Scientist: The target is a helix-turn-helix transcriptional regulator from Streptomyces, with this sequence: MSPSLLSQRDAAAVCGVSRSTIRRRRDAGRFPNAVQDGVLGWLIPEDDLRAAGLQLSRSAVPAGRIEAD

The starting binder is a nanobody: QVQLQESGGGLVQAGGSLRLSCAASGRTSSTFAMGWFRQAPGKEREFVAAILLSYGSTYDADSVKGRFAISRDNAKNTVYLQMNSLKPEDTAVYYCAAADVSRITGNSDGFGYWGQGTQVTVSS

Here is the predicted structure of the unmutated complex.
């Protein structure tokens, strides 16, 4: 359902690296399809993270605010 | 097209709580975030909170941090805004919004689908 765009915070958590590492790699052009949203800030596609050689783990993301049905 | 329907607004005393709901329907496959905005009379609409639907991470405006919490159901079609410790300055029409990938590539703001709004009034 949802497109796989991650904030820099989420990208760091999913990839197991620091937020500053994500920012530096974005600044260096490693995420060519990253976009800057006026409300949410930088958003990075999962595919760009994988193409940059980062391993993604959904279980590493802090739980969002998900309520049980 | 995505349709959004808010509910849960009303009149509440300062210090009280309300929970807003927003149900999304229609074509939601390119929606990457849902959120809440508010507009008080005579003011510009302002961001309140958002949730990124893929991983569930949340973002809050500084003015509501620690008092409001956005969440979603497991089906990812409904988001909630839990509003605690309400103040008279929280009085506004609250709008649910959905952010879509197609709109972010065409401008700097992906939030392009909006509900009709629900009134929240906080009396002192």
């Amino acid at each position: 359902m949802s497109p796989s765009l991650l904030s820099q915070r989420d990208a760091a958590a999913v990839c197991g690296v620091s937020r500053s590492t994500i920012r530096r790699r974005r600044d260096a052009g490693r995420f060519p399809n990253a976009v800057q949203d006026g409300v949410l800030g930088w958003l990075i596609p999962e595919d760009d993270l994988r193409a940059a050689g980062l391993q993604l783990s959904r279980s590493a993301v802090p739980a969002g605010r998900i309520e049980a049905d | 097209q995505v349709q959004l329907q808010e509910s849960g607004g009303g009149l509440v005393q300062a210090g009280g709580s309300l929970r807003l709901s927003c149900a999304a329907s229609g074509r939601t496959s390119s929606t990457f975030a849902m959120g809440w905005f508010r507009q008080a009379p005579g003011k510009e609409r302002e961001f309140v909170a958002a949730i990124l639907l893929s991983y569930g991470s949340t973002y809050d405006a500084d003015s509501v941090k620690g008092r409001f919490a956005i969440s979603r159901d497991n089906a990812k079609n409904t988001v909630y805004l839990q509003m605690n410790s309400l103040k008279p300055e929280d009085t506004a029409v609250y709008y649910c919004a959905a952010a879509d990938v197609s709109r972010i590539t065409g401008n700097s703001d992906g939030f392009g689908y909006w509900g009709q709004g629900t009134q929240v009034t906080v009396s002192s």

How does it sit on the target?

Colleague: Numbering each chain sequentially, the binder's CDR1 residue F32 rests on target P3, L5 and L43. In CDR2, Y55 lies against target L6, V14, E46, R58 and V61, and Y59 against S7, R9 and L40. CDR3 meets the target loop from V35 to L40, where the binder's framework F37 and F47 also contact V39. All structures and outcomes here come from computation, not laboratory measurement.

Scientist: With that as our template, what does V101L/I104F in CDR3 do?

Colleague: The predicted effect is neutral. Position 101 still contacts target P3, and 104 still contacts V35 and D37, so the larger side chains find no new partners. The template changes only when a mutant improves on it.

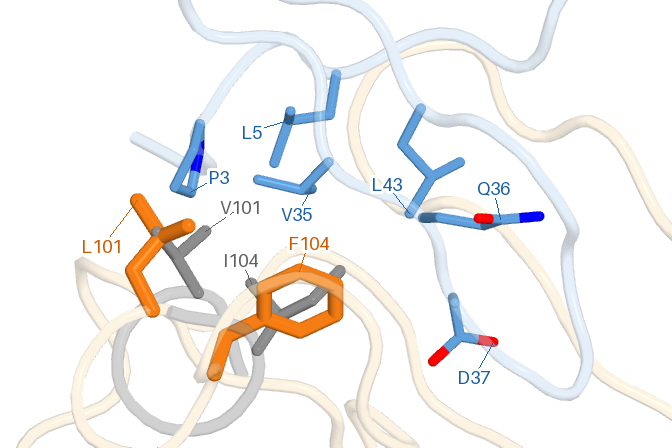
V101L/I104F is shown near target P3, V35 and D37, with old side chains gray, new ones orange and target residues blue. Each close-up shows one of several predicted models, with close polar atoms joined by dashes; the text goes by what most predictions agree on, which may be fewer bonds.

Scientist: What about L53Y in CDR2?

Colleague: It comes out level in the prediction. Leucine only grazes target S2, and tyrosine makes no lasting contact. Elsewhere, binder Y55 gains a backbone hydrogen bond with target G64, while I104 leaves target D37.

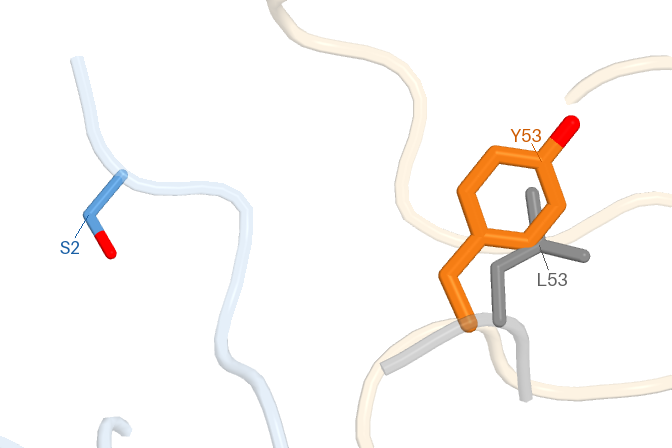
L53Y is shown with target S2.

Scientist: And Y59Q, also in CDR2?

Colleague: Predicted binding is about the same. Glutamine gives up tyrosine's hydrogen bond to target S7 and its packing against S7 and R9, but stays on L40 and bonds to its backbone. The exchange may roughly balance.

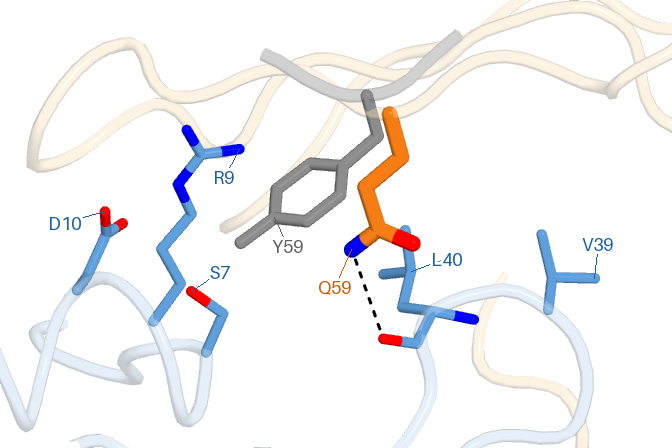
Y59Q is shown with target S7, R9 and L40.

Scientist: How does A50R in CDR2 fare?

Colleague: It is a poorer predicted binder. Alanine lightly touches target L40, and with arginine the complex cannot be placed reliably. A long, charged side chain may not fit beside that hydrophobic residue.

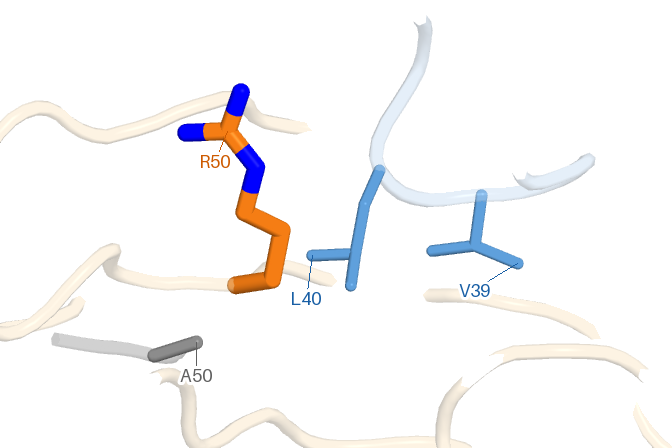
A50R is shown with target V39 and L40.

Scientist: What does Y59V do?

Colleague: It makes little predicted difference. Valine loses tyrosine's contacts and merely brushes target V39, while binder F32 picks up target L40. The ring at 59 seems dispensable.

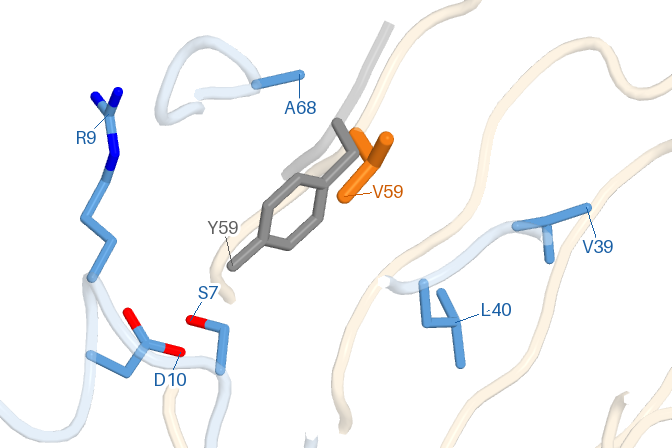
Y59V is shown with target S7, R9, V39 and L40.

Scientist: And S29A in CDR1?

Colleague: The prediction is essentially unchanged. Both residues skim target M1, S2 and P3, so the hydroxyl probably contributes little.

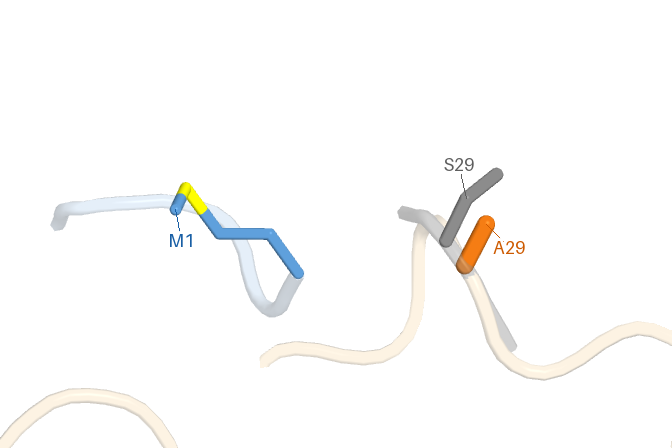
S29A is shown with target M1.

Scientist: What about S108R in CDR3?

Colleague: It comes out ahead in the prediction and becomes the template. Serine grazes target Q36, D37 and G38, and arginine only D37. A positive charge near that aspartate may help, but no salt bridge appears, and the contacts alone do not explain the gain.

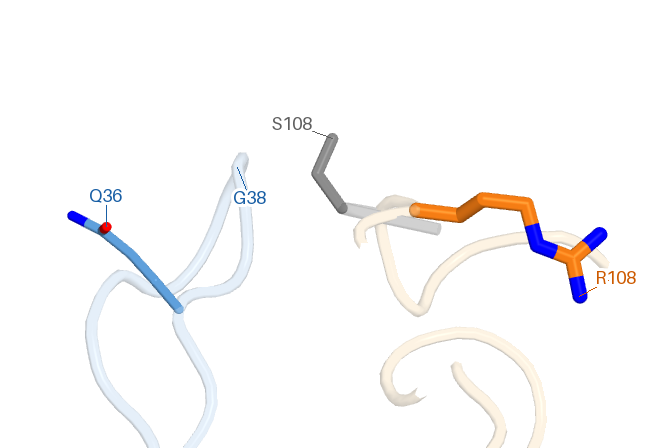
S108R is shown with target Q36 and G38.

Scientist: How does S54Y in CDR2 compare?

Colleague: It is a better predicted binder, so the mutation is kept. Tyrosine loses serine's hydrogen bond to target S4 but still lies against it and also reaches R58. The ring's broader surface may outweigh both that loss and binder Y55's lost packing against target E46.

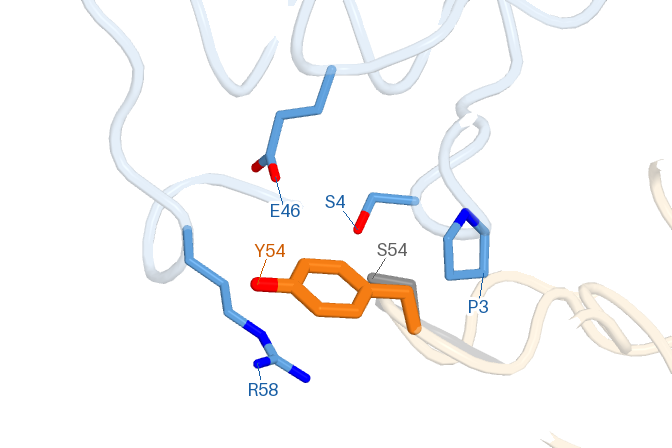
S54Y is shown with target S4, E46 and R58.

Scientist: And F32Y in CDR1?

Colleague: It ties with the template in the prediction and is not adopted. The ring stays on target P3, L5 and L43, and its hydroxyl bonds to D37. That bond may only repay the cost of taking polar groups out of water.

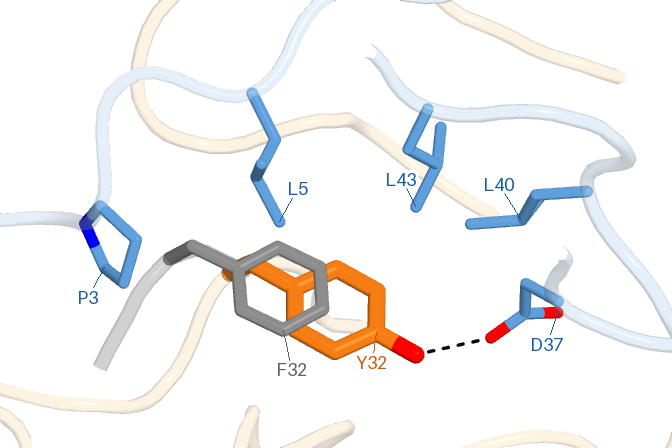
F32Y is shown with target P3, L5, D37 and L43.

Scientist: What about T31I/F111S, in CDR1 and CDR3?

Colleague: The predicted effect is negative. Position 31 stays at the fringe, near target P3. Serine at 111 loses the ring's packing against target V39 and L40, and binder G110 loses its backbone hydrogen bond to target D37. This mutant alone cannot separate the two mutations' effects.

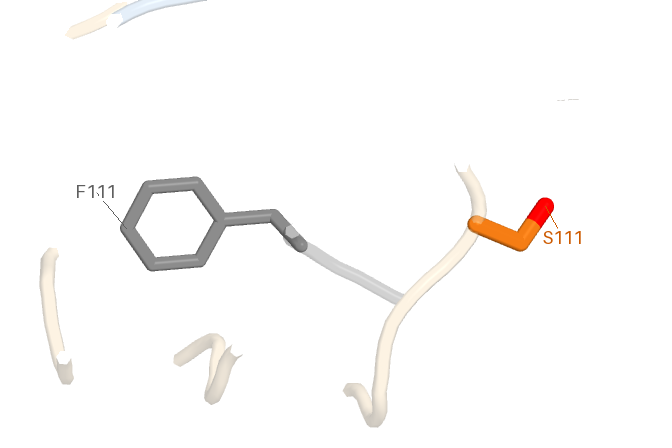
F111S is shown with the old binder laid onto the new pose and no target residue close enough to draw.

Scientist: What does L53W do?

Colleague: It comes out behind in the prediction. Leucine has no stable target contact in this template, and tryptophan only brushes target S2. The contacts offer no clear explanation.

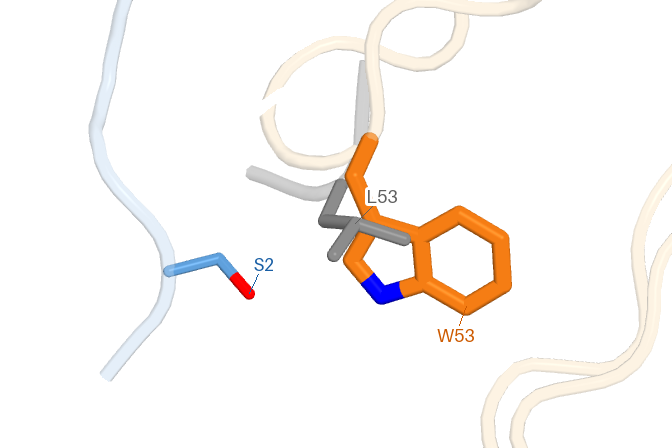
L53W is shown with target S2.

Scientist: And I104W?

Colleague: This mutant is a poorer predicted binder. Tryptophan keeps target V35 and adds D37, but binder Y55 loses target R58. Since phenylalanine is tolerated here alongside V101L, the still larger indole may be enough to disturb the fit elsewhere.

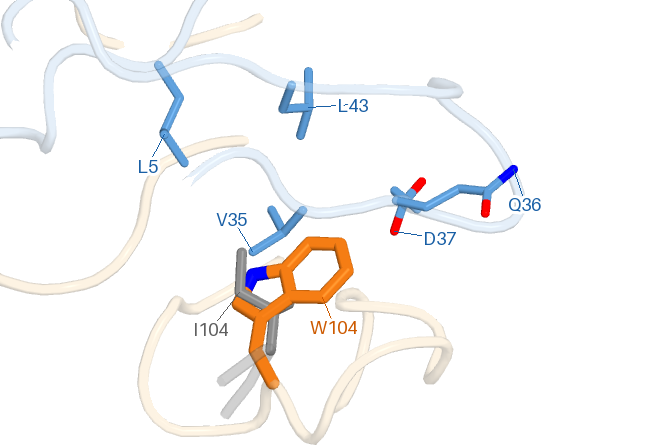
I104W is shown with target V35, Q36 and D37.

Scientist: How does F111S fare by itself?

Colleague: It comes out far behind in the prediction. Packing against target V39 and L40 disappears again, and new hydrogen bonds from the binder framework to target R65 and E67 do not compensate. That hydrophobic patch appears to need a large side chain over it. Why the loss is smaller alongside T31I is unclear.

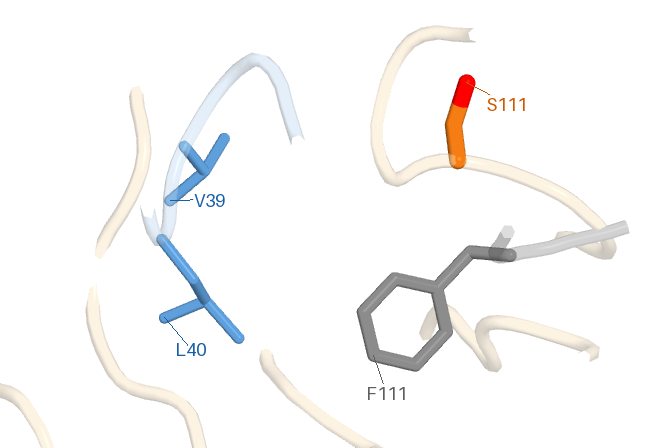
F111S is shown with target V39 and L40.

Scientist: And F111W?

Colleague: The predicted effect is positive, and W111 joins the template. Tryptophan preserves the packing against target V39 and L40 and hydrogen-bonds to D37, although binder G110 loses its own bond there. The indole probably suits this loop by offering both a hydrophobic face and an NH donor.

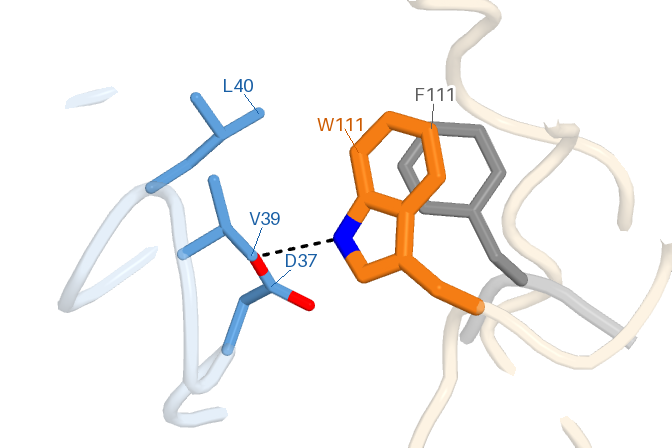
F111W is shown with target D37, V39 and L40.

Scientist: What about Y59R?

Colleague: It comes out even in the prediction, so the template stays. Arginine trades tyrosine's contacts with target S7, R9, D10 and L40 for packing against V39 and A68 and a hydrogen bond to the V39 backbone. The pose shifts, bringing binder L52 onto target L40, L43 and I66 but breaking contacts with target R58. Gains and losses seem to cancel.

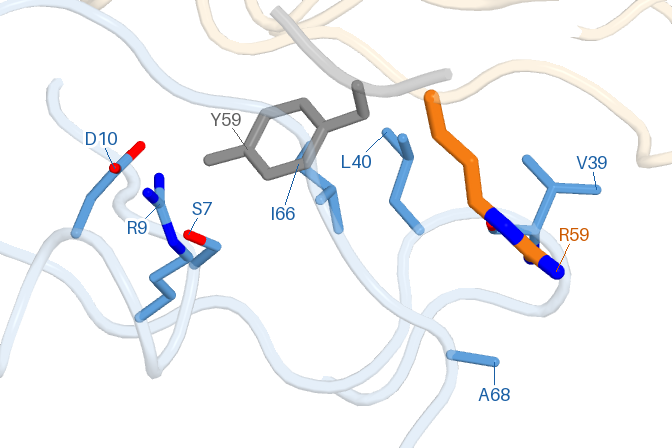
Y59R is shown with target S7, R9, V39 and A68.

Scientist: What does F32Y/Y59R do?

Colleague: It is a better predicted binder, and both mutations carry forward. Y32 keeps phenylalanine's contacts and adds packing and a hydrogen bond with target D37. R59 leaves tyrosine's partners to bond with the target V39 backbone. The pose shifts, and binder D109 bonds to the target G38 backbone. Each mutation is neutral alone, so they may cooperate, though the lone F32Y mutant lacks W111.

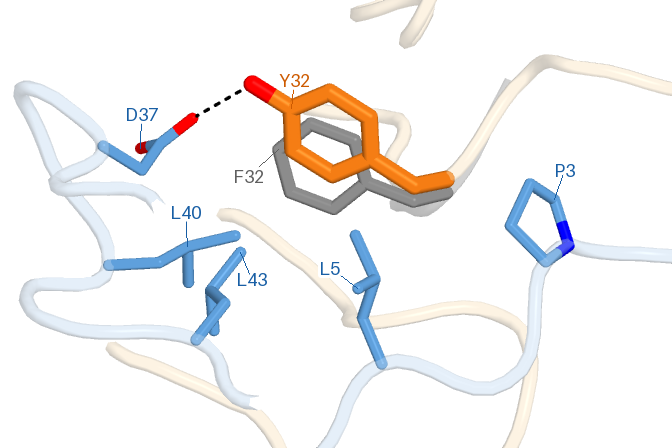
F32Y is shown with target P3, L5, D37 and L43.

Scientist: And S30R in CDR1?

Colleague: Predicted binding hardly moves, so serine stays. Either side chain only skims target P3. A salt bridge appears between binder K65 and target E67, without evident benefit.

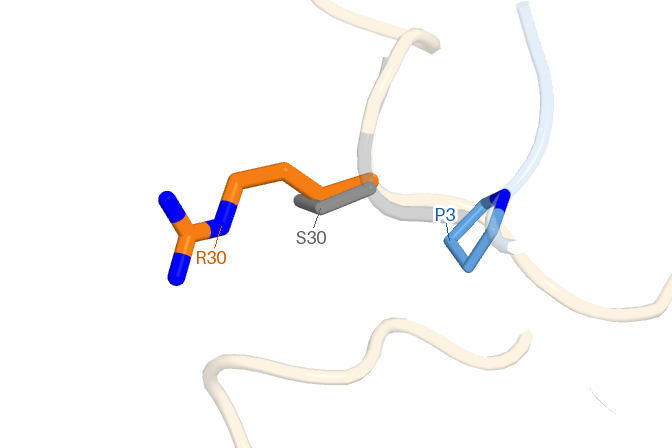
S30R is shown with target P3.

Scientist: How does Y55M in CDR2 compare?

Colleague: It comes out ahead in the prediction and is kept. In the template, tyrosine lies against target L6 and R58 and hydrogen-bonds to E46. Methionine retains L6 and exchanges the others for D10, V14 and V61, while binder Y54 also reaches target L6. A flexible, nonpolar chain may settle better into this largely hydrophobic site.

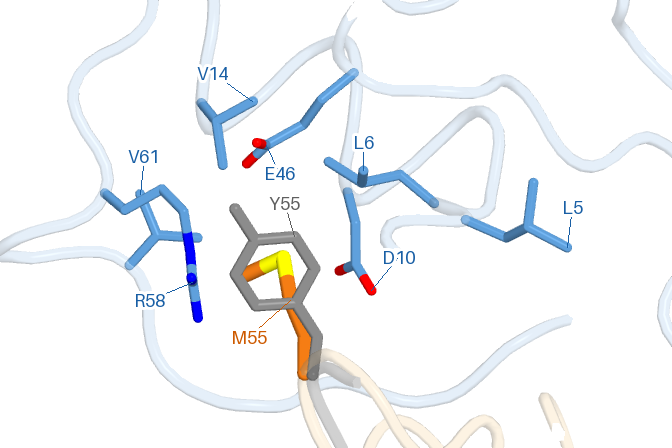
Y55M is shown with target L6, D10, V14, E46 and V61.

Scientist: Which design is best overall?

Colleague: The one carrying F32Y/S54Y/Y55M/Y59R/S108R/F111W, a far better predicted binder than the start, with a confidently modelled interface. Its sequence is: QVQLQESGGGLVQAGGSLRLSCAASGRTSSTYAMGWFRQAPGKEREFVAAILLYMGSTRDADSVKGRFAISRDNAKNTVYLQMNSLKPEDTAVYYCAAADVSRITGNRDGWGYWGQGTQVTVSS

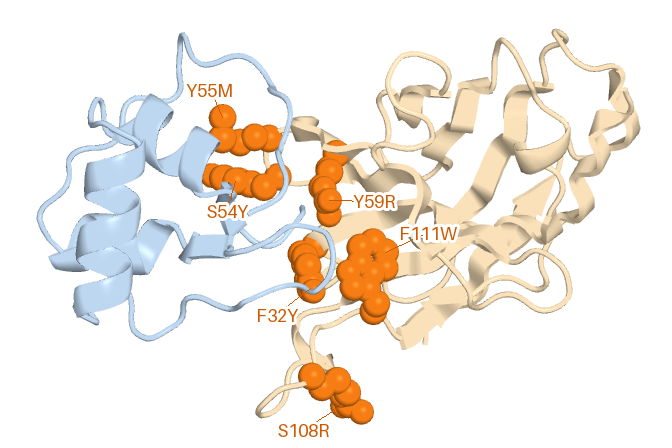
The whole final complex is shown with the target pale blue, the binder pale orange and the side chains that differ from the start as orange spheres.

Scientist: So what does this target want from a binder?

Colleague: The predictions favor a large aromatic at binder position 111, best of all tryptophan, which covers target V39 and bonds to D37. Binder F37, F47, A50 and L52 complete the hydrophobic surface around target V39 and L40. In CDR2, they favor tyrosine at 54, which ends up hydrogen-bonded to target E46 and R58, and methionine at 55 against target L6, V14 and V61. Tyrosine at 32 and arginine at 59 are favored together, donating hydrogen bonds to target D37 and the V39 backbone. Arginine at 108 also helps, possibly through its charge.

The predictions argue against serine at binder position 111, arginine at 50, and tryptophan at 53 or 104, and they show little to gain from the changes at the peripheral positions 29 and 30.